Interviewer: The target is an XRE family transcriptional regulator from Alphaproteobacteria, with this sequence: MKLREQVGLNIRNLRNSRGLSQEQLALAADLDRSYISEIELAKNSASIDVLERIADALEVDPKELFNERG

The starting minibinder is: MSEIVREIFRNARAIEIIIRRAGETLRSIPGDSDEELRRKIRRYRNRQVRVERLQRRLREAGEDDEEVKELLRRLKRAVESAIEELERRLQ

The two are predicted to dock like this:
Amino acid sequence: MKLREQVGLNIRNLRNSRGLSQEQLALAADLDRSYISEIELAKNSASIDVLERIADALEVDPKELFNERG
Amino acid sequence: MSEIVREIFRNARAIEIIIRRAGETLRSIPGDSDEELRRKIRRYRNRQVRVERLQRRLREAGEDDEEVKELLRRLKRAVESAIEELERRLQ
């Protein structure tokens, strides 16, 4: 799995485990909902700053966004 | 119930996360560089604009739901306090 796809999957899984919609995550991360959707679908890469905002909103260490899950 | 009230309740969990993270900024001893502080200030100022927009939309809709108004007041206070603290640390 490419890194962009793994990051998108991790964000989606973490968001779902917290019961957050894409709209709610976007609000908490101060991003557009469409941008969250594109990142989760691996249609766009996120800058390091954007990933930090997403990790903060999900209350995880940014390194967890890069974890491999099989 | 108006559309704006439904939108705010739908996002209440995200709003509570923002409130909590802003409060953690106040209590943490940051090792942040000046540039990191400036980035955080910009993010909180963007949030300040957004919450003020939500409050305006609530007023324009004529909504009087006190629970929603209090949630937005809590958010506004948390964001403003975070900005003040970050600005103090930058100076």

Designer: Every structure and binding outcome discussed here is a computed prediction, not a measurement.

Interviewer: After Arg47Trp in the binder, does binding go down?

Designer: Yes, it is predicted to go down. Arg47, on the binder's second helix, hydrogen-bonds to the backbone of the target's Leu27 and Ala28. With tryptophan, the complex has no reliable placement, perhaps because the bulky ring fits poorly there. The starting design remains our reference, the best so far.

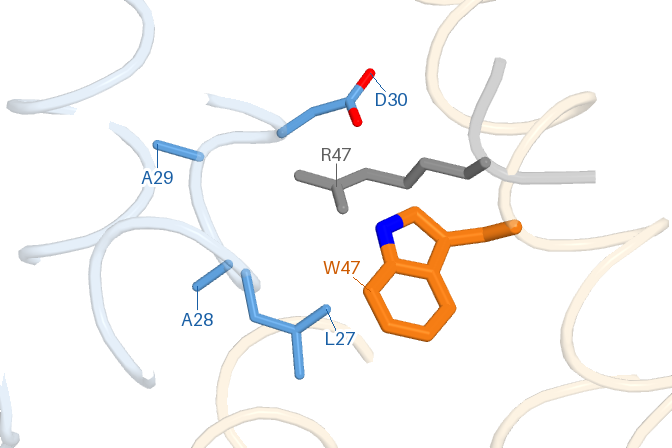
Arg47Trp beside target Leu27, Ala28, Ala29 and Asp30, with the old side chain gray, the new one orange and target residues blue. Throughout, dashed lines are the polar contacts of just the one model drawn; the discussion ignores those that don't recur across predictions.

Interviewer: Is the effect of Ala14His on affinity positive, negative or null?

Designer: Negative, in the prediction. Ala14, on the binder's first helix, rests against the target's Gln24 and Leu27. Histidine leaves the docking uncertain, which suggests too little room for a ring where a methyl group sits. Alanine stays.

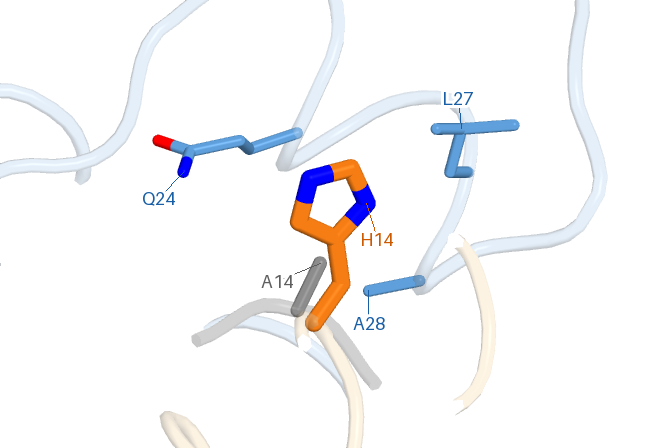
Ala14His with target Gln24, Leu27 and Ala28.

Interviewer: Is the Arg47Val variant a weaker or stronger partner?

Designer: Weaker, as modelled, with no dependable pose. Valine is short and nonpolar, so its side chain cannot replace arginine's hydrogen bonds to the target backbone. Excess bulk evidently isn't the only way to upset this position, and we keep arginine.

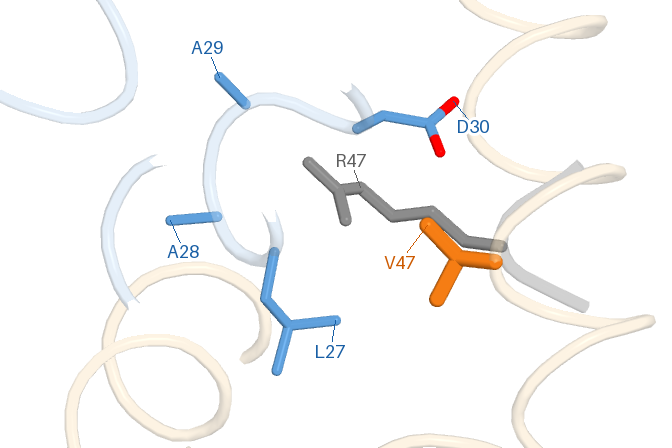
Arg47Val overlaid on the reference pose, near target Leu27, Ala28, Ala29 and Asp30.

Interviewer: Does Ala14Leu favour or disfavour binding?

Designer: It is predicted to disfavour binding. Leucine might seem a natural neighbour for the target's Leu27, but alanine's packing gives way to an unsettled complex. Since a polar and a nonpolar replacement both do worse, size is the likelier problem. Ala14 is retained.

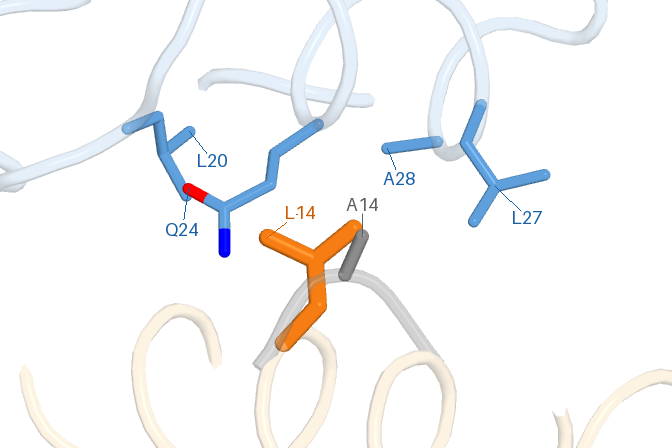
Ala14Leu among target Leu20, Gln24, Leu27 and Ala28.

Interviewer: Does binding drop with Asn11Gly?

Designer: Yes, predicted binding drops, and the binder finds no clear position. Asn11, on the first helix, lies against the target's Leu27. Glycine removes that side chain and tends to loosen helices, and either effect could matter. The reference stands.

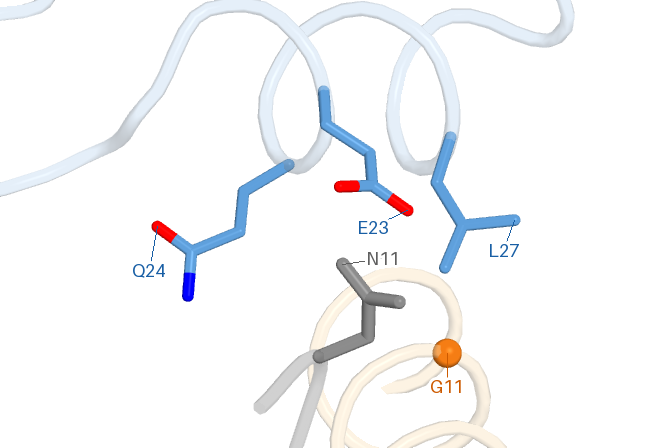
Asn11Gly overlaid on the reference pose, near target Glu23, Gln24 and Leu27.

Interviewer: What about Asn46Arg: positive, negative or null?

Designer: The computed effect is negative. Asn46, on the second helix, only grazes the target's Asp30. Arginine could in principle pair with that acid, yet no trustworthy arrangement emerges. The binder already has Arg43, Arg47 and Arg50 nearby, so another positive charge may crowd them. We keep asparagine.

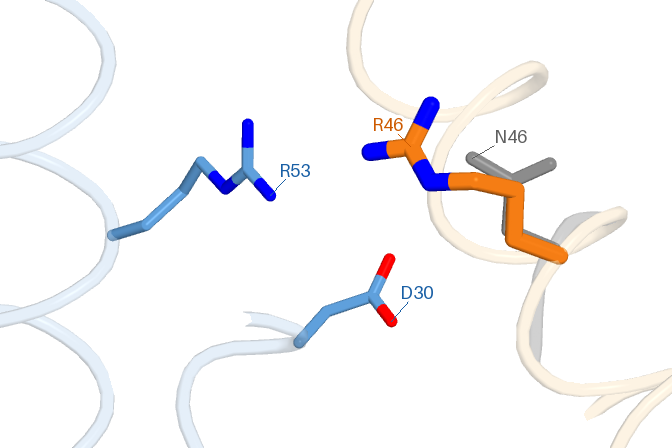
Asn46Arg overlaid on the reference pose, near target Asp30 and Arg53.

Interviewer: Does Ile4Val make a weaker or stronger partner?

Designer: A stronger one, the prediction says. This position is early in the first helix, and neither isoleucine nor the slightly smaller valine makes lasting contact with the target. The contacts therefore don't explain the gain. The Val4 variant becomes the reference.

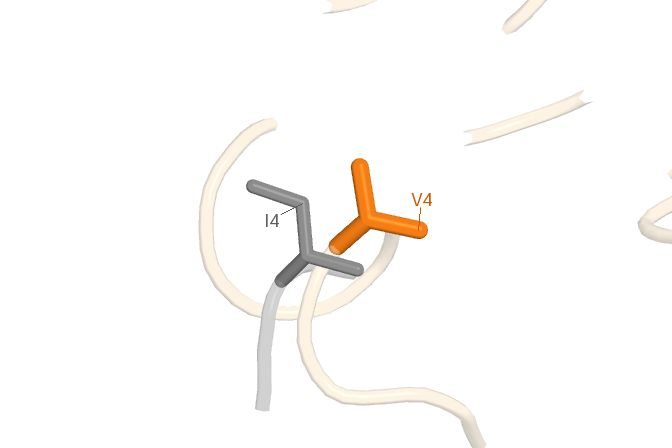
Ile4Val, with no target residue close enough to draw.

Interviewer: On that reference, is Asn11Leu favourable or unfavourable for binding?

Designer: Strongly unfavourable, as predicted. Asparagine packs against the target's Leu27, and leucine looks chemically suited to doing the same, but the variant has no convincing docked position. The old contact offers no clear reason for so large a loss. Asn11 stays.

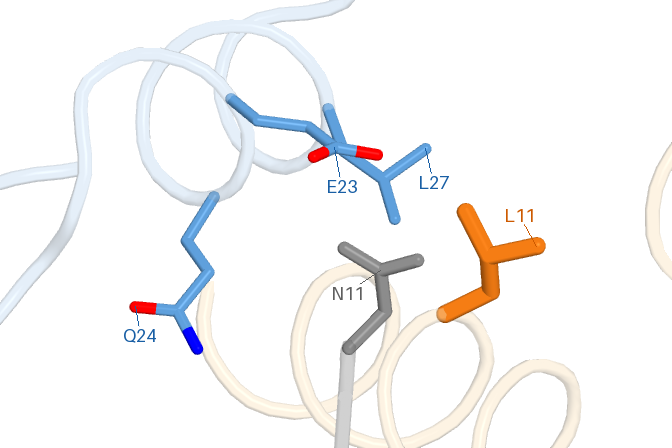
Asn11Leu overlaid on the reference pose, near target Glu23, Gln24 and Leu27.

Interviewer: After Arg43Asp, does binding decline?

Designer: Yes, it is expected to decline. Arg43, on the second helix, packs against the target's Arg53 despite their shared positive charge. Aspartate loses that packing and sits near the target's Asp30, another acid. It seems to trade one repulsion for another while giving up useful surface, so arginine remains.

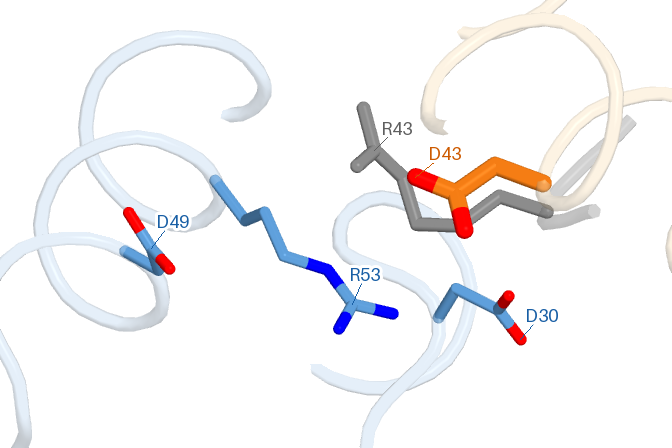
Arg43Asp with target Asp30, Asp49 and Arg53.

Interviewer: Which way does Arg20Gly move affinity, if at all?

Designer: Sharply downward, in the model. Arg20, on the first helix, forms a salt bridge with Glu59 in a target loop. Glycine cannot supply that charge pair, and the binder's placement becomes uncertain. We leave the reference alone.

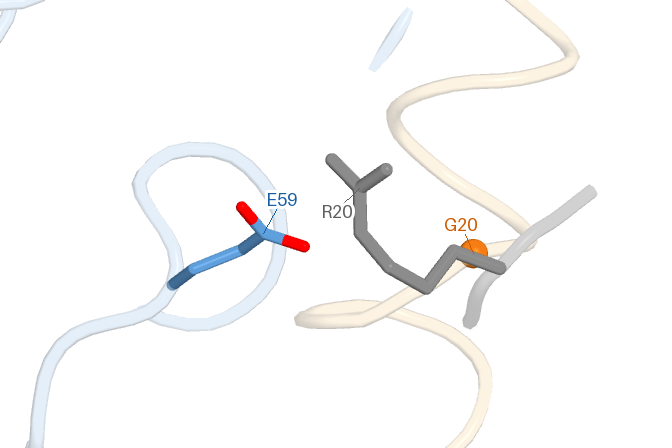
Arg20Gly overlaid on the reference pose, near target Glu59.

Interviewer: Is Arg20Tyr a weaker or stronger partner?

Designer: Much weaker, by prediction, again without a settled complex. Tyrosine offers bulk and a hydroxyl group, but no positive charge for the target's Glu59. Together with glycine, this points to the salt bridge as the likely requirement. Arg20 stays.

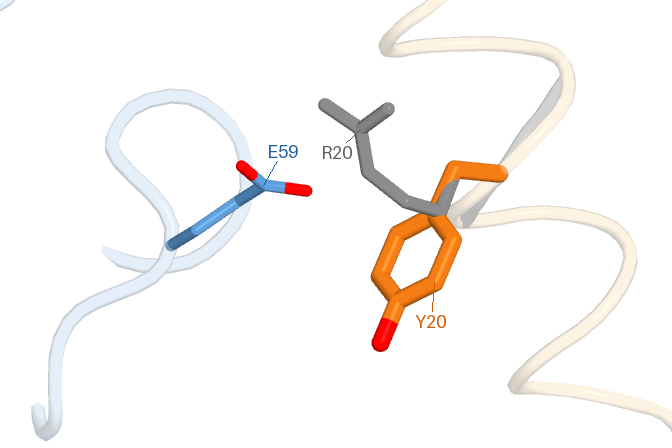
Arg20Tyr overlaid on the reference pose, near target Glu59.

Interviewer: Would Arg43Gln favour or disfavour binding?

Designer: It is computed to disfavour it heavily. Glutamine removes the like charge beside the target's Arg53, but arginine's packing there is not replaced by any reliable interface. I infer that the long side chain is worth more than its repulsion costs. We keep it.

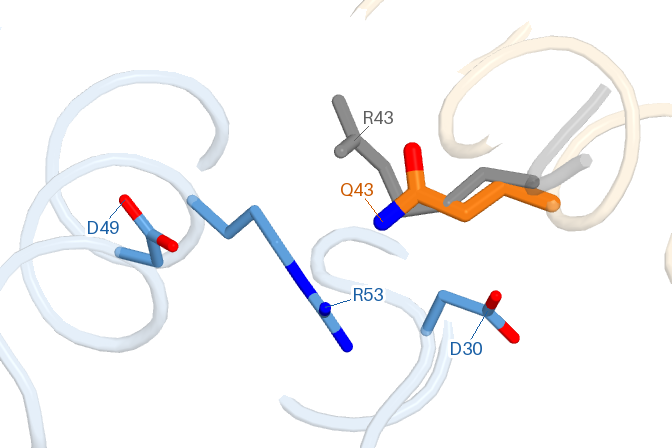
Arg43Gln with target Asp30, Asp49 and Arg53.

Interviewer: Does binding go down with Arg13Pro?

Designer: No, predicted binding rises greatly instead. Arg13, on the first helix, hydrogen-bonds to the backbone of the target's Arg18 and packs against its Leu20. Proline gives up both and rests on the target's Gln24. Elsewhere, the binder's Arg21 gains a salt bridge with Glu59, while its Arg47 stops packing on Asp30.

Proline usually strains or bends a helix, so it may be reseating this one against the target, though that is an inference. The new reference carries Ile4Val/Arg13Pro.

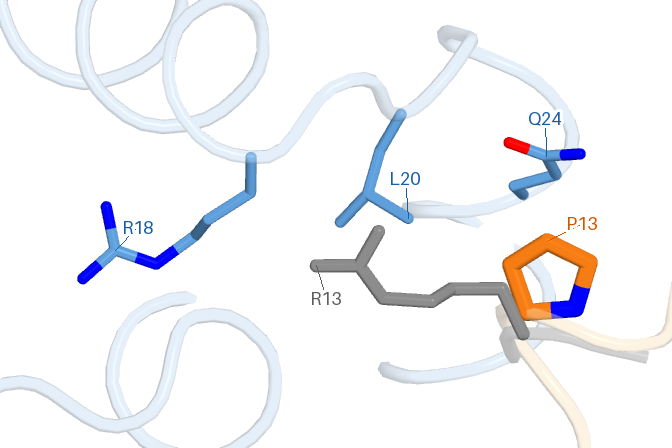
Arg13Pro with target Arg18, Leu20 and Gln24.

Interviewer: Is the effect of Arg47His positive, negative or null?

Designer: Positive, according to the prediction. Arginine's hydrogen bonds to the target's Leu27 and Ala28 backbone go, and histidine packs against Asp30. The binder's neighbouring Asn46 now packs on Asp30 too and hydrogen-bonds to it, although the binder's Glu36 comes near the target's Glu52, a like charge.

A compact polar ring may let this helix settle around Asp30. Tryptophan and valine were tested before Pro13 was present, so the comparison is imperfect. His47 joins the reference.

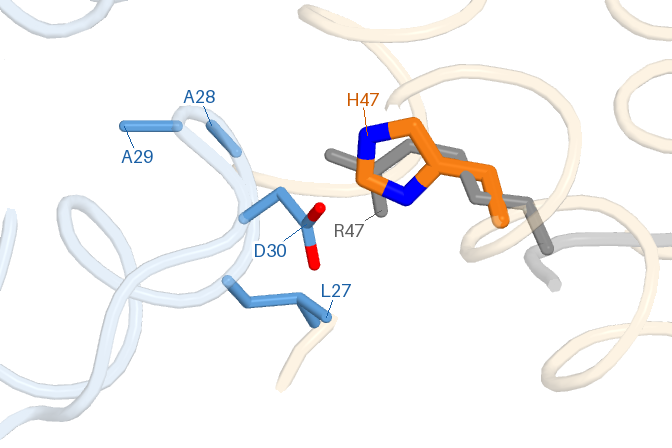
Arg47His beside target Leu27, Ala28, Ala29 and Asp30.

Interviewer: Does Leu58Phe give a weaker or stronger partner?

Designer: Apparently neither, as the predicted binding is about the same. Position 58 is on the second helix, and neither side chain holds a contact with the target. The larger ring seems tolerated without adding anything, so leucine stays.

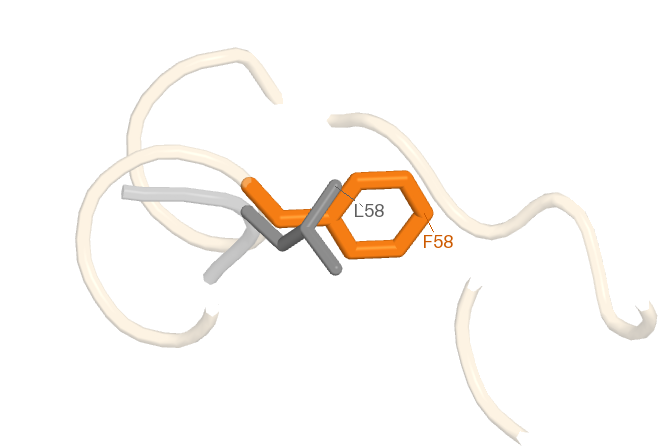
Leu58Phe, with no target residue close enough to draw.

Interviewer: Does Arg21Ala help or hinder binding?

Designer: It is predicted to hinder it. Arg21, on the first helix, packs against and forms salt bridges with the target's Asp56 and Glu59, and also hydrogen-bonds to the Asp56 backbone. Alanine keeps none of this, and the binder's Arg43 loses its packing on Arg53 as well. That acidic patch appears to need a long, positive side chain, so we retain Arg21.

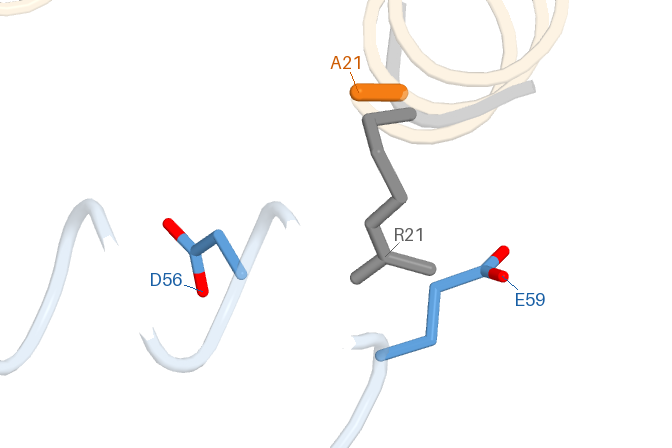
Arg21Ala with target Asp56 and Glu59.

Interviewer: After Arg43Ala, does binding fall?

Designer: Yes, the computed fall is large. In this reference, Arg43 packs against both Asp30 and Arg53 of the target. Alanine only brushes Asp30, and the binder's Arg21 loses its salt bridge to Glu59. All three shorter replacements do worse, which suggests arginine's reach helps seat the wider interface. It stays.

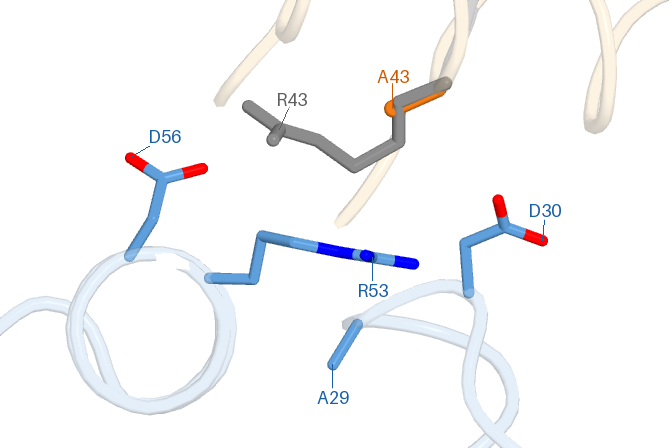
Arg43Ala with target Ala29, Asp30, Arg53 and Asp56.

Interviewer: With Pro13 and His47 in place, is Asn11Leu positive, negative or null?

Designer: Essentially null, as modelled. Leucine keeps asparagine's contact with the target's Leu27 and adds packing on Glu23, without a clear benefit. The same change was very costly earlier, so its effect depends on the rest of the binder; perhaps the improved interface is more tolerant. Asn11 remains.

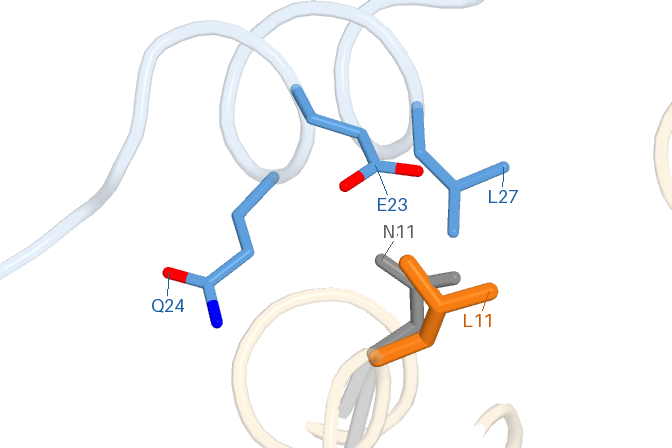
Asn11Leu with target Glu23, Gln24 and Leu27.

Interviewer: Which design comes out best overall?

Designer: The one carrying Ile4Val/Arg13Pro/Arg47His. It is predicted to bind far better than the start, with a confidently modelled interface.

Its sequence is: MSEVVREIFRNAPAIEIIIRRAGETLRSIPGDSDEELRRKIRRYRNHQVRVERLQRRLREAGEDDEEVKELLRRLKRAVESAIEELERRLQ

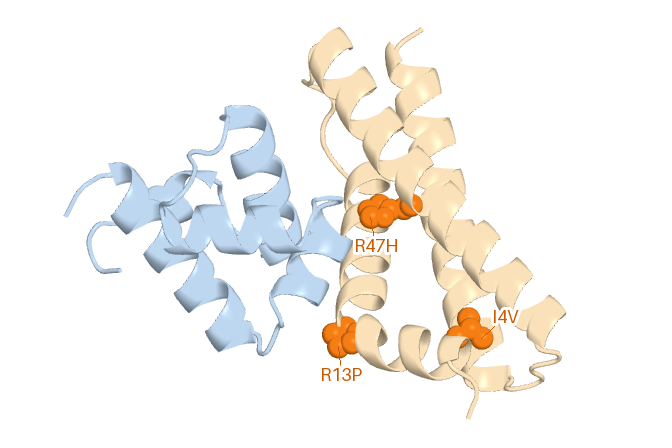
The whole final complex, with the target pale blue, the binder pale orange and side chains that differ from the start as orange spheres.

Interviewer: What does this target want from a binder?

Designer: The predictions favour a close fit of the binder's first helix against the target's Leu20, Gln24, Leu27 and Ala28. That means a small alanine at 14, proline at 13 and nonpolar packing from Ile17 and Ile18, though those two are untested. They also favour long, positive side chains facing the target's acids: Arg20 for Glu59, and Arg21 for Asp56 and Glu59. The binder's Arg10, Arg39 and Arg50, also untested, pair with Glu23, Asp49 and Asp30 respectively.

On the second helix, the predictions favour Arg43 spanning the target's Asp30 and Arg53, with the compact, polar Asn46 and His47 against Asp30. Away from the interface, Val4 is preferred for reasons the contacts don't reveal.

They argue against enlarging Ala14, replacing the arginines at 20, 21 and 43, or using glycine at 11, arginine at 46, or tryptophan or valine at 47. Leucine at 11 brings no predicted gain, and whether it is tolerated depends on the surrounding design.